The binder, a nanobody, covers a surface made mostly of loops on a leucine-rich repeat protein from Brachyspira. The patch combines aromatic side chains with scattered acidic and basic ones.

Target: MKLPNNLETIPDSMLESCGSINTITIPASVKKIENSVFFYCKNFENIRFLNGNLQSMTVGKDIFAGCPLKNVYIPKNSSASDEEWRNTLGIKSTVKIIRE

Starting binder: QVQLQESGGGLVQAGGSLRLSCAASGSLGSKNIMGWYRQAPGKQRELVAAISTRGKIKYANSVKGRFTISRDNAANTVYLQMNSLKPEDTAVYYCNVRLLGEDEDDIEYWGQGTQVTVSS

The two are predicted to dock like this:
């Protein structure tokens, strides 16, 4: 699934039909990801962030509840540490953070 | 260990209503998802509705506007109010709970199922 390049907020209603989605790329324009926005996206394994400036984003709680998340891709030049990304996203230690 | 007991199934005429309940025994922890799946003969089990401990809800498109999921966190019980029932809603309905692991994998438990039959 491809999100609009100028999207600023991922609202909790945008992904209601996410049952078949495996991978989502978050455009660099996104500043806010609402609470539980990927709730029960049962095939959702991969998320890619195009914005490496973690401090510019507000990330809600439990955004991956019920997801089989495996990989988080972040820009190689992100100054935030892997730990900072992990804590902000609320992801399990088994989820891989991949700098690309 | 979690055990799930569904109740409220039965035979109903099209246009009618049923209310399903599912009580969980054991500890569900602070974060979990309770929900309902259904399986009609010859079809794959499909999600009907799910609700998190925080009240976030997901419905299948086929039941939106007709079914309402709710839960009582103190009683560890999930409900499904099914209105405007159609023959295509005929299925075995299964209660499900998914315990959300903090660092471990999620754990799922399933009920034994309750039959819902909608006659035309």
């Amino acid at each position: 699934m491809k999100l609009p390049n100028n999207l600023e907020t991922i609202p909790d209603s945008m992904l209601e039909s996410c049952g078949s989605i495996n991978t989502i790329t978050i455009p660099a324009s996104v500043k806010k990801i609402e609470n539980s926005v990927f709730f029960y996206c049962k095939n959702f394994e991969n998320i890619r962030f195009l914005n490496g400036n973690l401090q510019s984003m507000t990330v809600g709680k439990d955004i991956f509840a019920g997801c089989p998340l495996k990989n988080v891709y972040i820009p190689k030049n992100s100054s935030a540490s892997d730990e900072e990304w992990r804590n902000t996203l609320g992801i399990k230690s088994t989820v891989k953070i991949i700098r690309e | 260990q979690v055990q799930l007991q569904e109740s409220g199934g039965g035979l109903v005429q099209a246009g009618g209503s049923l209310r399903l309940s599912c009580a969980a025994s054991g500890s569900l922890g602070s974060k979990n998802i309770m929900g309902w799946y259904r399986q009609a003969p010859g079809k794959q089990r499909e999600l009907v509705a799910a609700i998190s401990t925080r009240g976030k809800i997901k419905y299948a498109n086929s039941v939106k506007g007709r079914f309402t999921i709710s839960r009582d966190n103190a009683a560890n019980t999930v409900y499904l109010q099914m209105n405007s029932l159609k023959p295509e809603d005929t299925a075995v309905y299964y209660c499900n709970v998914r315990l959300l692991g903090e660092d471990e994998d999620d754990i799922e438990y399933w009920g034994q199922g309750t039959q819902v039959t909608v006659s035309s």

All structures and outcomes here are computed, and none is confirmed by experiment. Numbering is sequential along each chain. Mutations always belong to the binder, and the residues they contact belong to the target. Each step modifies the working design, the best so far.

## Step 1: positions 50 and 101

Alanine 50, in CDR2 against the target's Phe39 and Tyr40, goes to histidine; glycine 101, in CDR3 grazing Lys92, goes to glutamine. Predicted affinity is far lower than the working design's. No reliable pose emerges. Histidine may crowd the aromatic pair, though neither mutation is isolated.

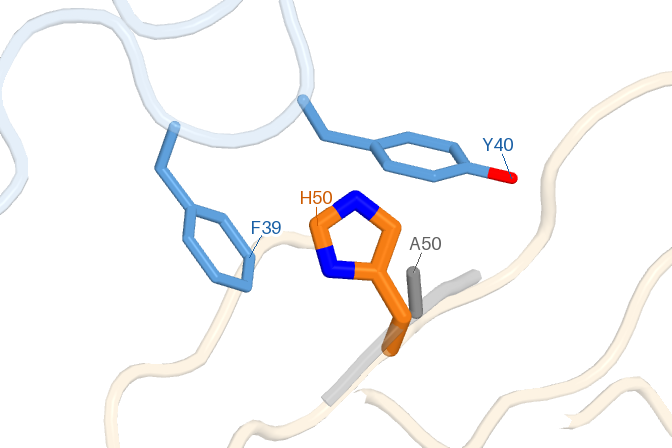
Alanine 50 to histidine beside Phe39 and Tyr40, with the old side chain gray, the new orange and target residues blue. The close-ups each come from a single predicted structure, whose polar contacts are dashed; the discussion ignores those that don't recur across predictions.

## Step 2: positions 100 and 108

In CDR3, leucine 100, brushing Ala65 and Gly66, becomes phenylalanine; glutamate 108, brushing Tyr40, becomes proline. Binding is expected to stay about level. Phe100 packs against Asp62 and Ala65, while Pro108 holds no lasting contact. Lost links to the target's Tyr40, Lys92 and Ser93 may offset the added packing. Neither mutation is kept.

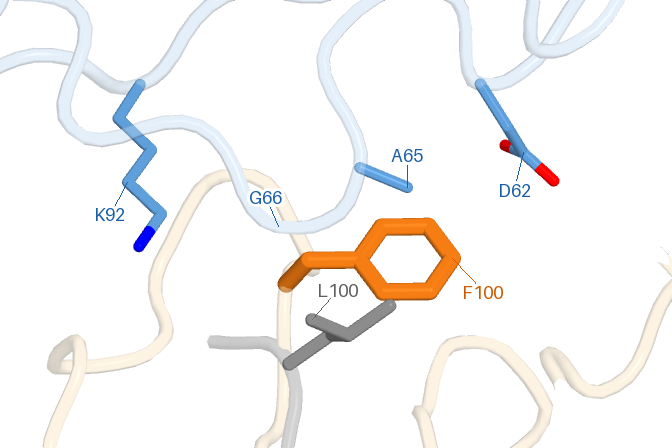
Leucine 100 to phenylalanine with Asp62, Ala65, Gly66 and Lys92.

## Step 3: positions 52 and 54

In CDR2, serine 52, resting on Phe39, becomes valine; arginine 54, salt-bridged to Asp62, becomes lysine. Modelled affinity comes out behind, and the pose is uncertain. Lysine preserves the charge, so the branched valine is a plausible but unproven cause.

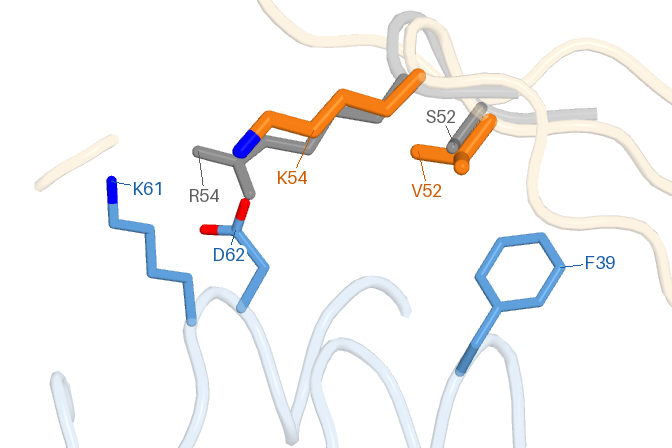
Serine 52 to valine and arginine 54 to lysine with Phe39, Lys61 and Asp62.

## Step 4: positions 33 and 54

Isoleucine 33, in CDR1 against Phe39 and Tyr40, becomes leucine; arginine 54, paired with Asp62, becomes tyrosine. Predicted affinity is lower. Leu33 also reaches Ala65, and Tyr54 lies against Asn35, Lys61 and Asp62. The extra packing apparently cannot replace the salt bridge and lost hydrogen bonds to the target's Tyr40 and Glu16.

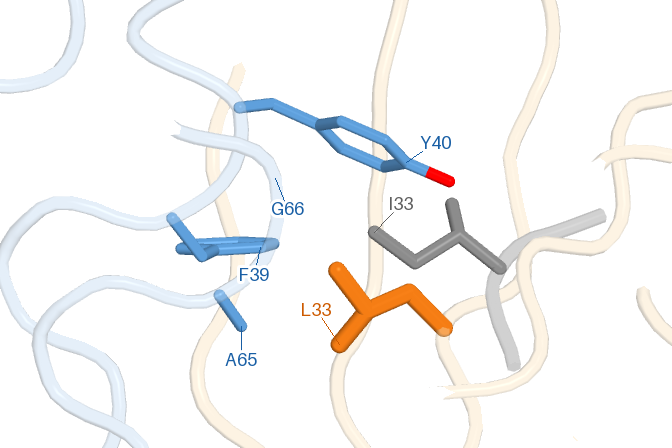
Isoleucine 33 to leucine with Phe39, Tyr40, Ala65 and Gly66.

## Step 5: positions 51 and 58

Two CDR2 residues go to aspartate: isoleucine 51, which skims Phe39, and lysine 58, which covers Phe39 and Tyr40 and hydrogen-bonds to the Glu16 backbone. Binding is expected to decrease sharply. No dependable pose is found. Short acidic side chains probably suit this aromatic surface poorly.

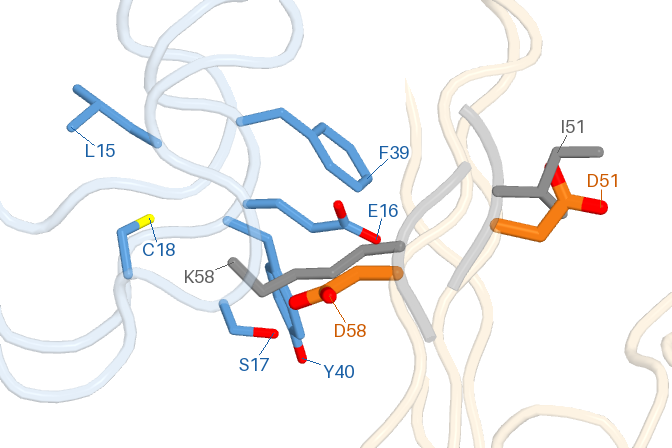
Isoleucine 51 and lysine 58 to aspartate near Glu16, Phe39 and Tyr40.

## Step 6: positions 50 and 52

Alanine 50, against Phe39 and Tyr40, becomes tyrosine; serine 52, against Phe39, becomes glycine. Computed affinity comes out far behind, without a trustworthy pose. Tyrosine may be too bulky, glycine may loosen the loop, or both.

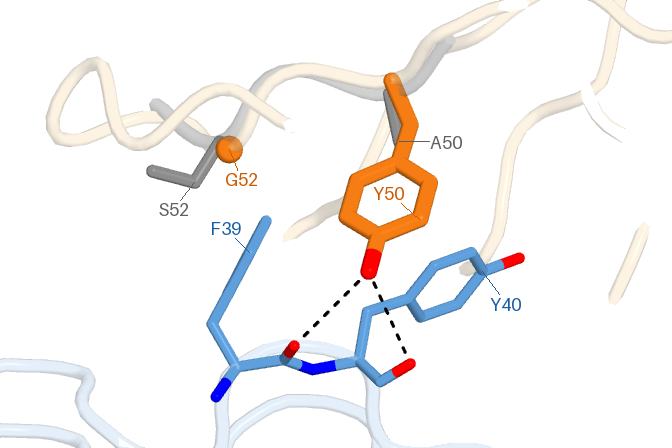
Alanine 50 to tyrosine and serine 52 to glycine beside Phe39 and Tyr40.

## Step 7: positions 57 and 98

Isoleucine 57, in CDR2 at the edge of Phe39, becomes valine; arginine 98, in CDR3 close to the like-charged Lys42, becomes asparagine. Predicted affinity is similar. Val57 remains marginal, and Asn98 hydrogen-bonds to Tyr40 and Lys42. The contacts do not explain why this brings no gain. The working design remains the starting sequence.

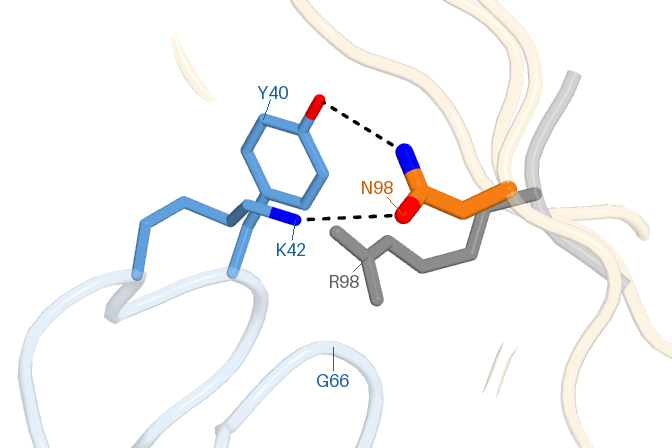
Arginine 98 to asparagine with Tyr40, Lys42 and Gly66.

## Step 8: positions 105 and 106

In CDR3, aspartate 105, hardly touching Lys92, becomes threonine; aspartate 106, salt-bridged to Lys92, becomes serine. Binding is expected to fall steeply, and no pose is convincing. Removing two negative charges near the target's lysine is the likely cost.

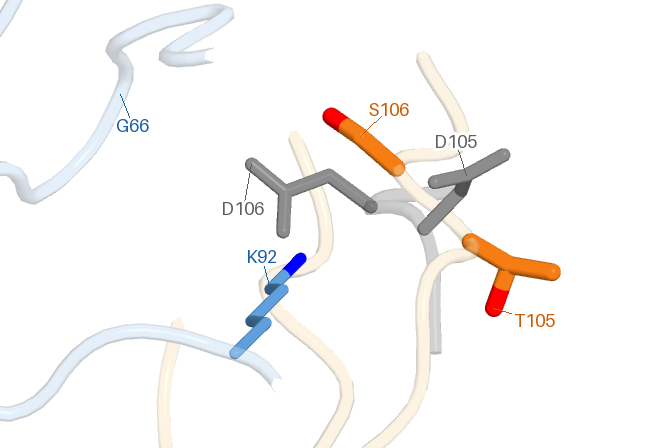
Aspartate 105 to threonine and aspartate 106 to serine with Gly66 and Lys92.

## Step 9: position 56

Lysine 56 in CDR2, which salt-bridges Asp12 and lies against Ser36 and Phe39, becomes glutamate. Modelled affinity comes out behind. Glu56 hydrogen-bonds to Ser36 but sits near Asp62, so the reversal appears to trade attraction for repulsion.

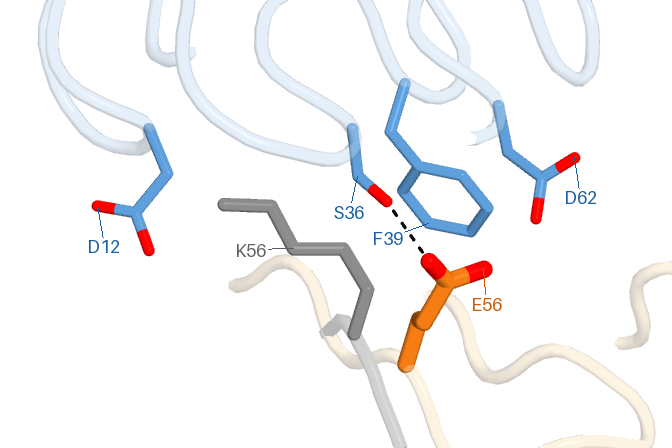
Lysine 56 to glutamate with Asp12, Ser36, Phe39 and Asp62.

## Step 10: positions 54 and 104

Arginine 54, paired with Asp62, becomes lysine; glutamate 104, in CDR3 with a backbone hydrogen bond to Lys92, becomes arginine. Predicted affinity is higher, and both mutations enter the working design. Lys54 keeps the salt bridge, Arg104 only grazes Lys92 and Thr94, and the binder's Asp103 loses its hydrogen bonds to Ser93. These contacts leave the gain unexplained.

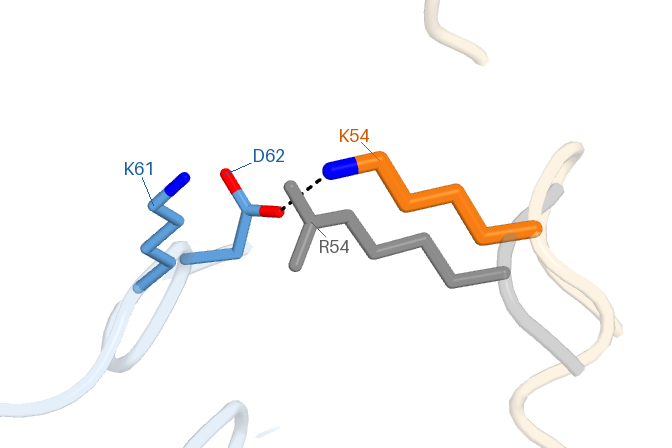
Arginine 54 to lysine with Lys61 and Asp62.

## Step 11: positions 33 and 106

Isoleucine 33, on Phe39 and Tyr40, becomes leucine; aspartate 106, paired with Lys92, becomes serine. Binding is expected to decrease greatly, and the pose cannot be trusted. Each mutation has already appeared in an unfavorable pair, so either could be responsible.

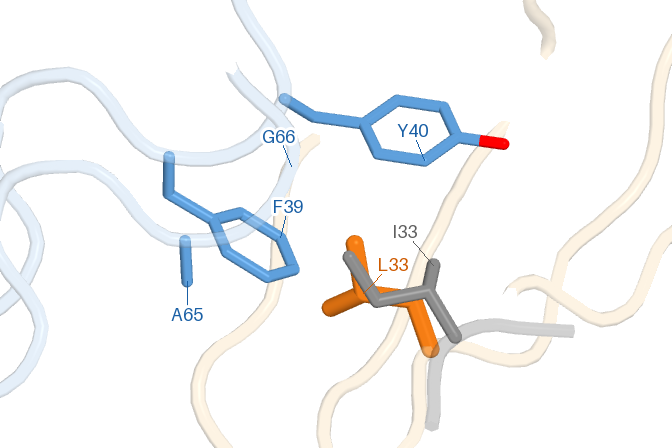
Isoleucine 33 to leucine with Phe39, Tyr40, Ala65 and Gly66.

## Step 12: position 108

Glutamate 108, which now salt-bridges Lys42, becomes glutamine. Computed affinity comes out behind. Gln108 makes no stable contact. The two side chains are similar in size, so the charge probably matters once this bridge exists, which it did not in step 2.

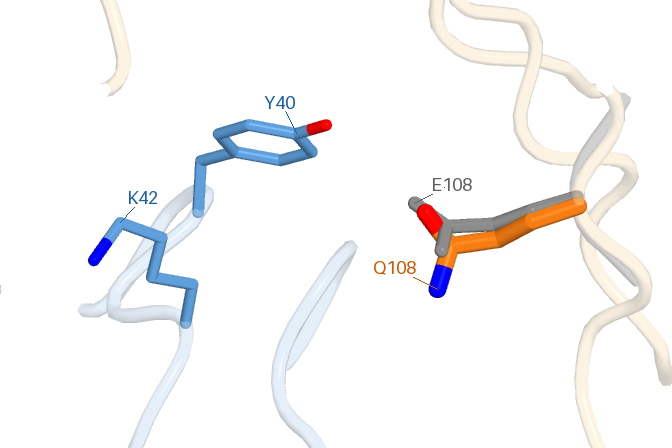
Glutamate 108 to glutamine with Tyr40 and Lys42.

## Step 13: positions 50 and 101

Alanine 50, now against Tyr40 alone, becomes valine; glycine 101, grazing Lys92, becomes glutamine. Predicted affinity is higher, and both are carried forward. Val50 contacts Phe39 and Tyr40, while the backbones of the binder's residues 101, 102 and 104 hydrogen-bond to Lys92 or Ser93. Snugger packing and a better seated CDR3 may both contribute. Since step 1 also contains Gln101, histidine looks the likelier problem there.

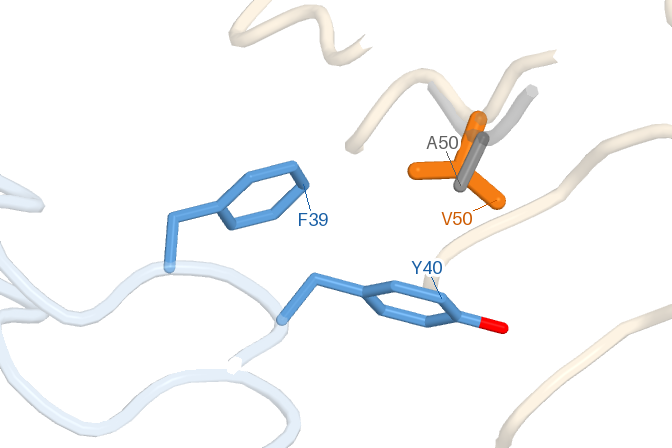
Alanine 50 to valine beside Phe39 and Tyr40.

## Step 14: position 98

Arginine 98, still near the positive Lys42, becomes leucine. Binding is expected to increase, and the mutation is kept. Leu98 rests on Gly66, and the binder's framework Tyr37 packs against Tyr40, although its Lys31 loses a salt bridge to Asp62. Asparagine also removed the repulsion in step 7, without benefit, so nonpolar packing probably contributes here.

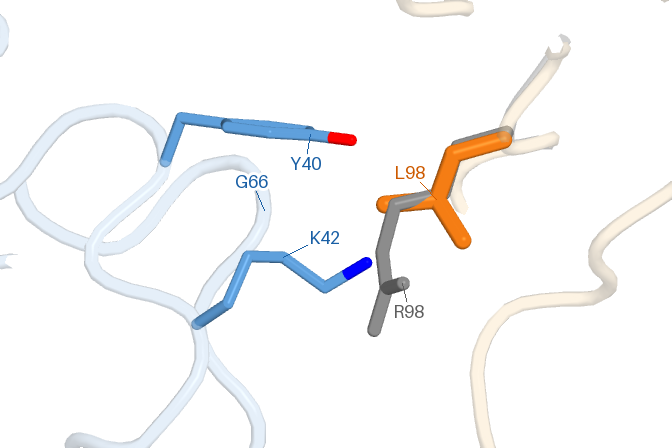
Arginine 98 to leucine with Tyr40, Lys42 and Gly66.

## Step 15: position 106

Aspartate 106, salt-bridged to Lys92, becomes serine. Modelled affinity comes out far behind. Ser106 hydrogen-bonds to Lys92, but the binder's Asp103 loses its hydrogen bond to Ser93. A neutral hydroxyl seems a poor substitute for the carboxylate, which could also account for steps 8 and 11. Step 2 loses the bridge yet stays level, so the aspartate may also help shape the loop.

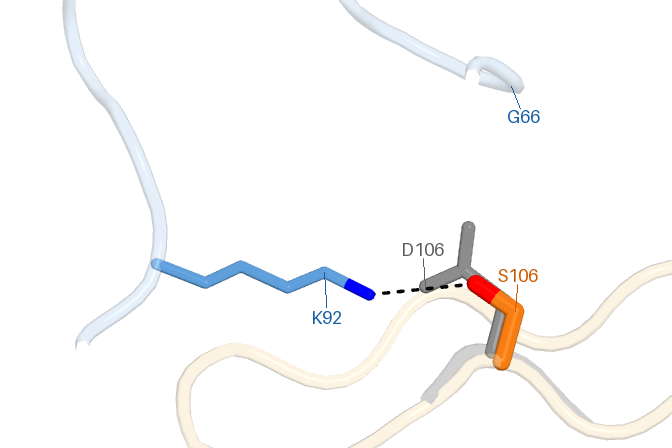
Aspartate 106 to serine with Gly66 and Lys92.

## Step 16: position 50

Valine 50, against Phe39 and Tyr40, becomes tyrosine. Predicted affinity is lower. Tyr50 touches both rings, reaches Ser17 and hydrogen-bonds to Glu16. However, the binder's Tyr37 and Ser52 lose their packing, and its Lys54 loses Asp62. The large ring seems to displace neighboring contacts, consistent with steps 1 and 6.

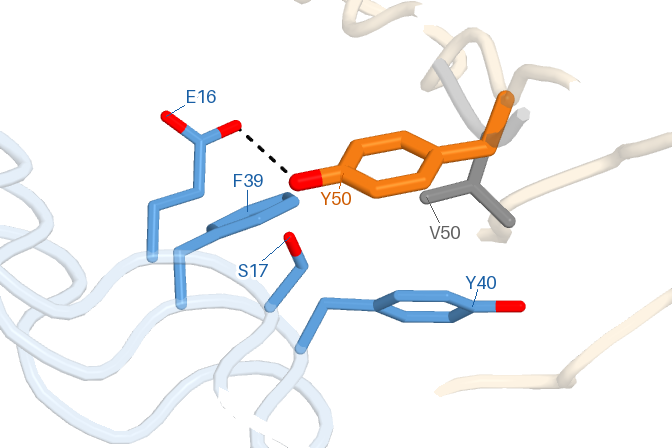
Valine 50 to tyrosine with Glu16, Ser17, Phe39 and Tyr40.

The best design overall comes from step 14 and carries Val50, Lys54, Leu98, Gln101 and Arg104. Its interface is modelled with confidence, and its predicted binding is far stronger than the starting binder's.

Final binder: QVQLQESGGGLVQAGGSLRLSCAASGSLGSKNIMGWYRQAPGKQRELVAVISTKGKIKYANSVKGRFTISRDNAANTVYLQMNSLKPEDTAVYYCNVLLLQEDRDDIEYWGQGTQVTVSS

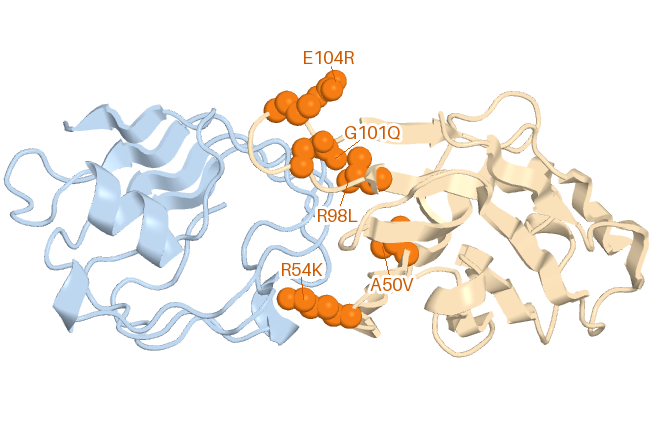
The final complex, with the target pale blue, the binder pale orange and changed side chains as orange spheres.

The predictions favor a close fit around the target's Phe39 and Tyr40, supplied by the binder's Ile33, Tyr37, Leu47, Val50, Ser52 and Lys58. Position 50 appears to need a compact nonpolar side chain, and position 98 does best with leucine against the target's Gly66.

Around this core, they favor complementary charges. The binder's Lys54, Lys56 and Lys64 meet the target's Asp62, Asp12 and Glu16, respectively, while its Asp106 and Glu108 meet Lys92 and Lys42. CDR3 adds hydrogen bonds to the target's Lys92 and Ser93.

They disfavor rings at binder position 50, a positive charge at 98, a negative charge at 56, and neutral replacements for the paired acids at 106 and 108. On this surface, new contacts seem to help little when they displace established ones.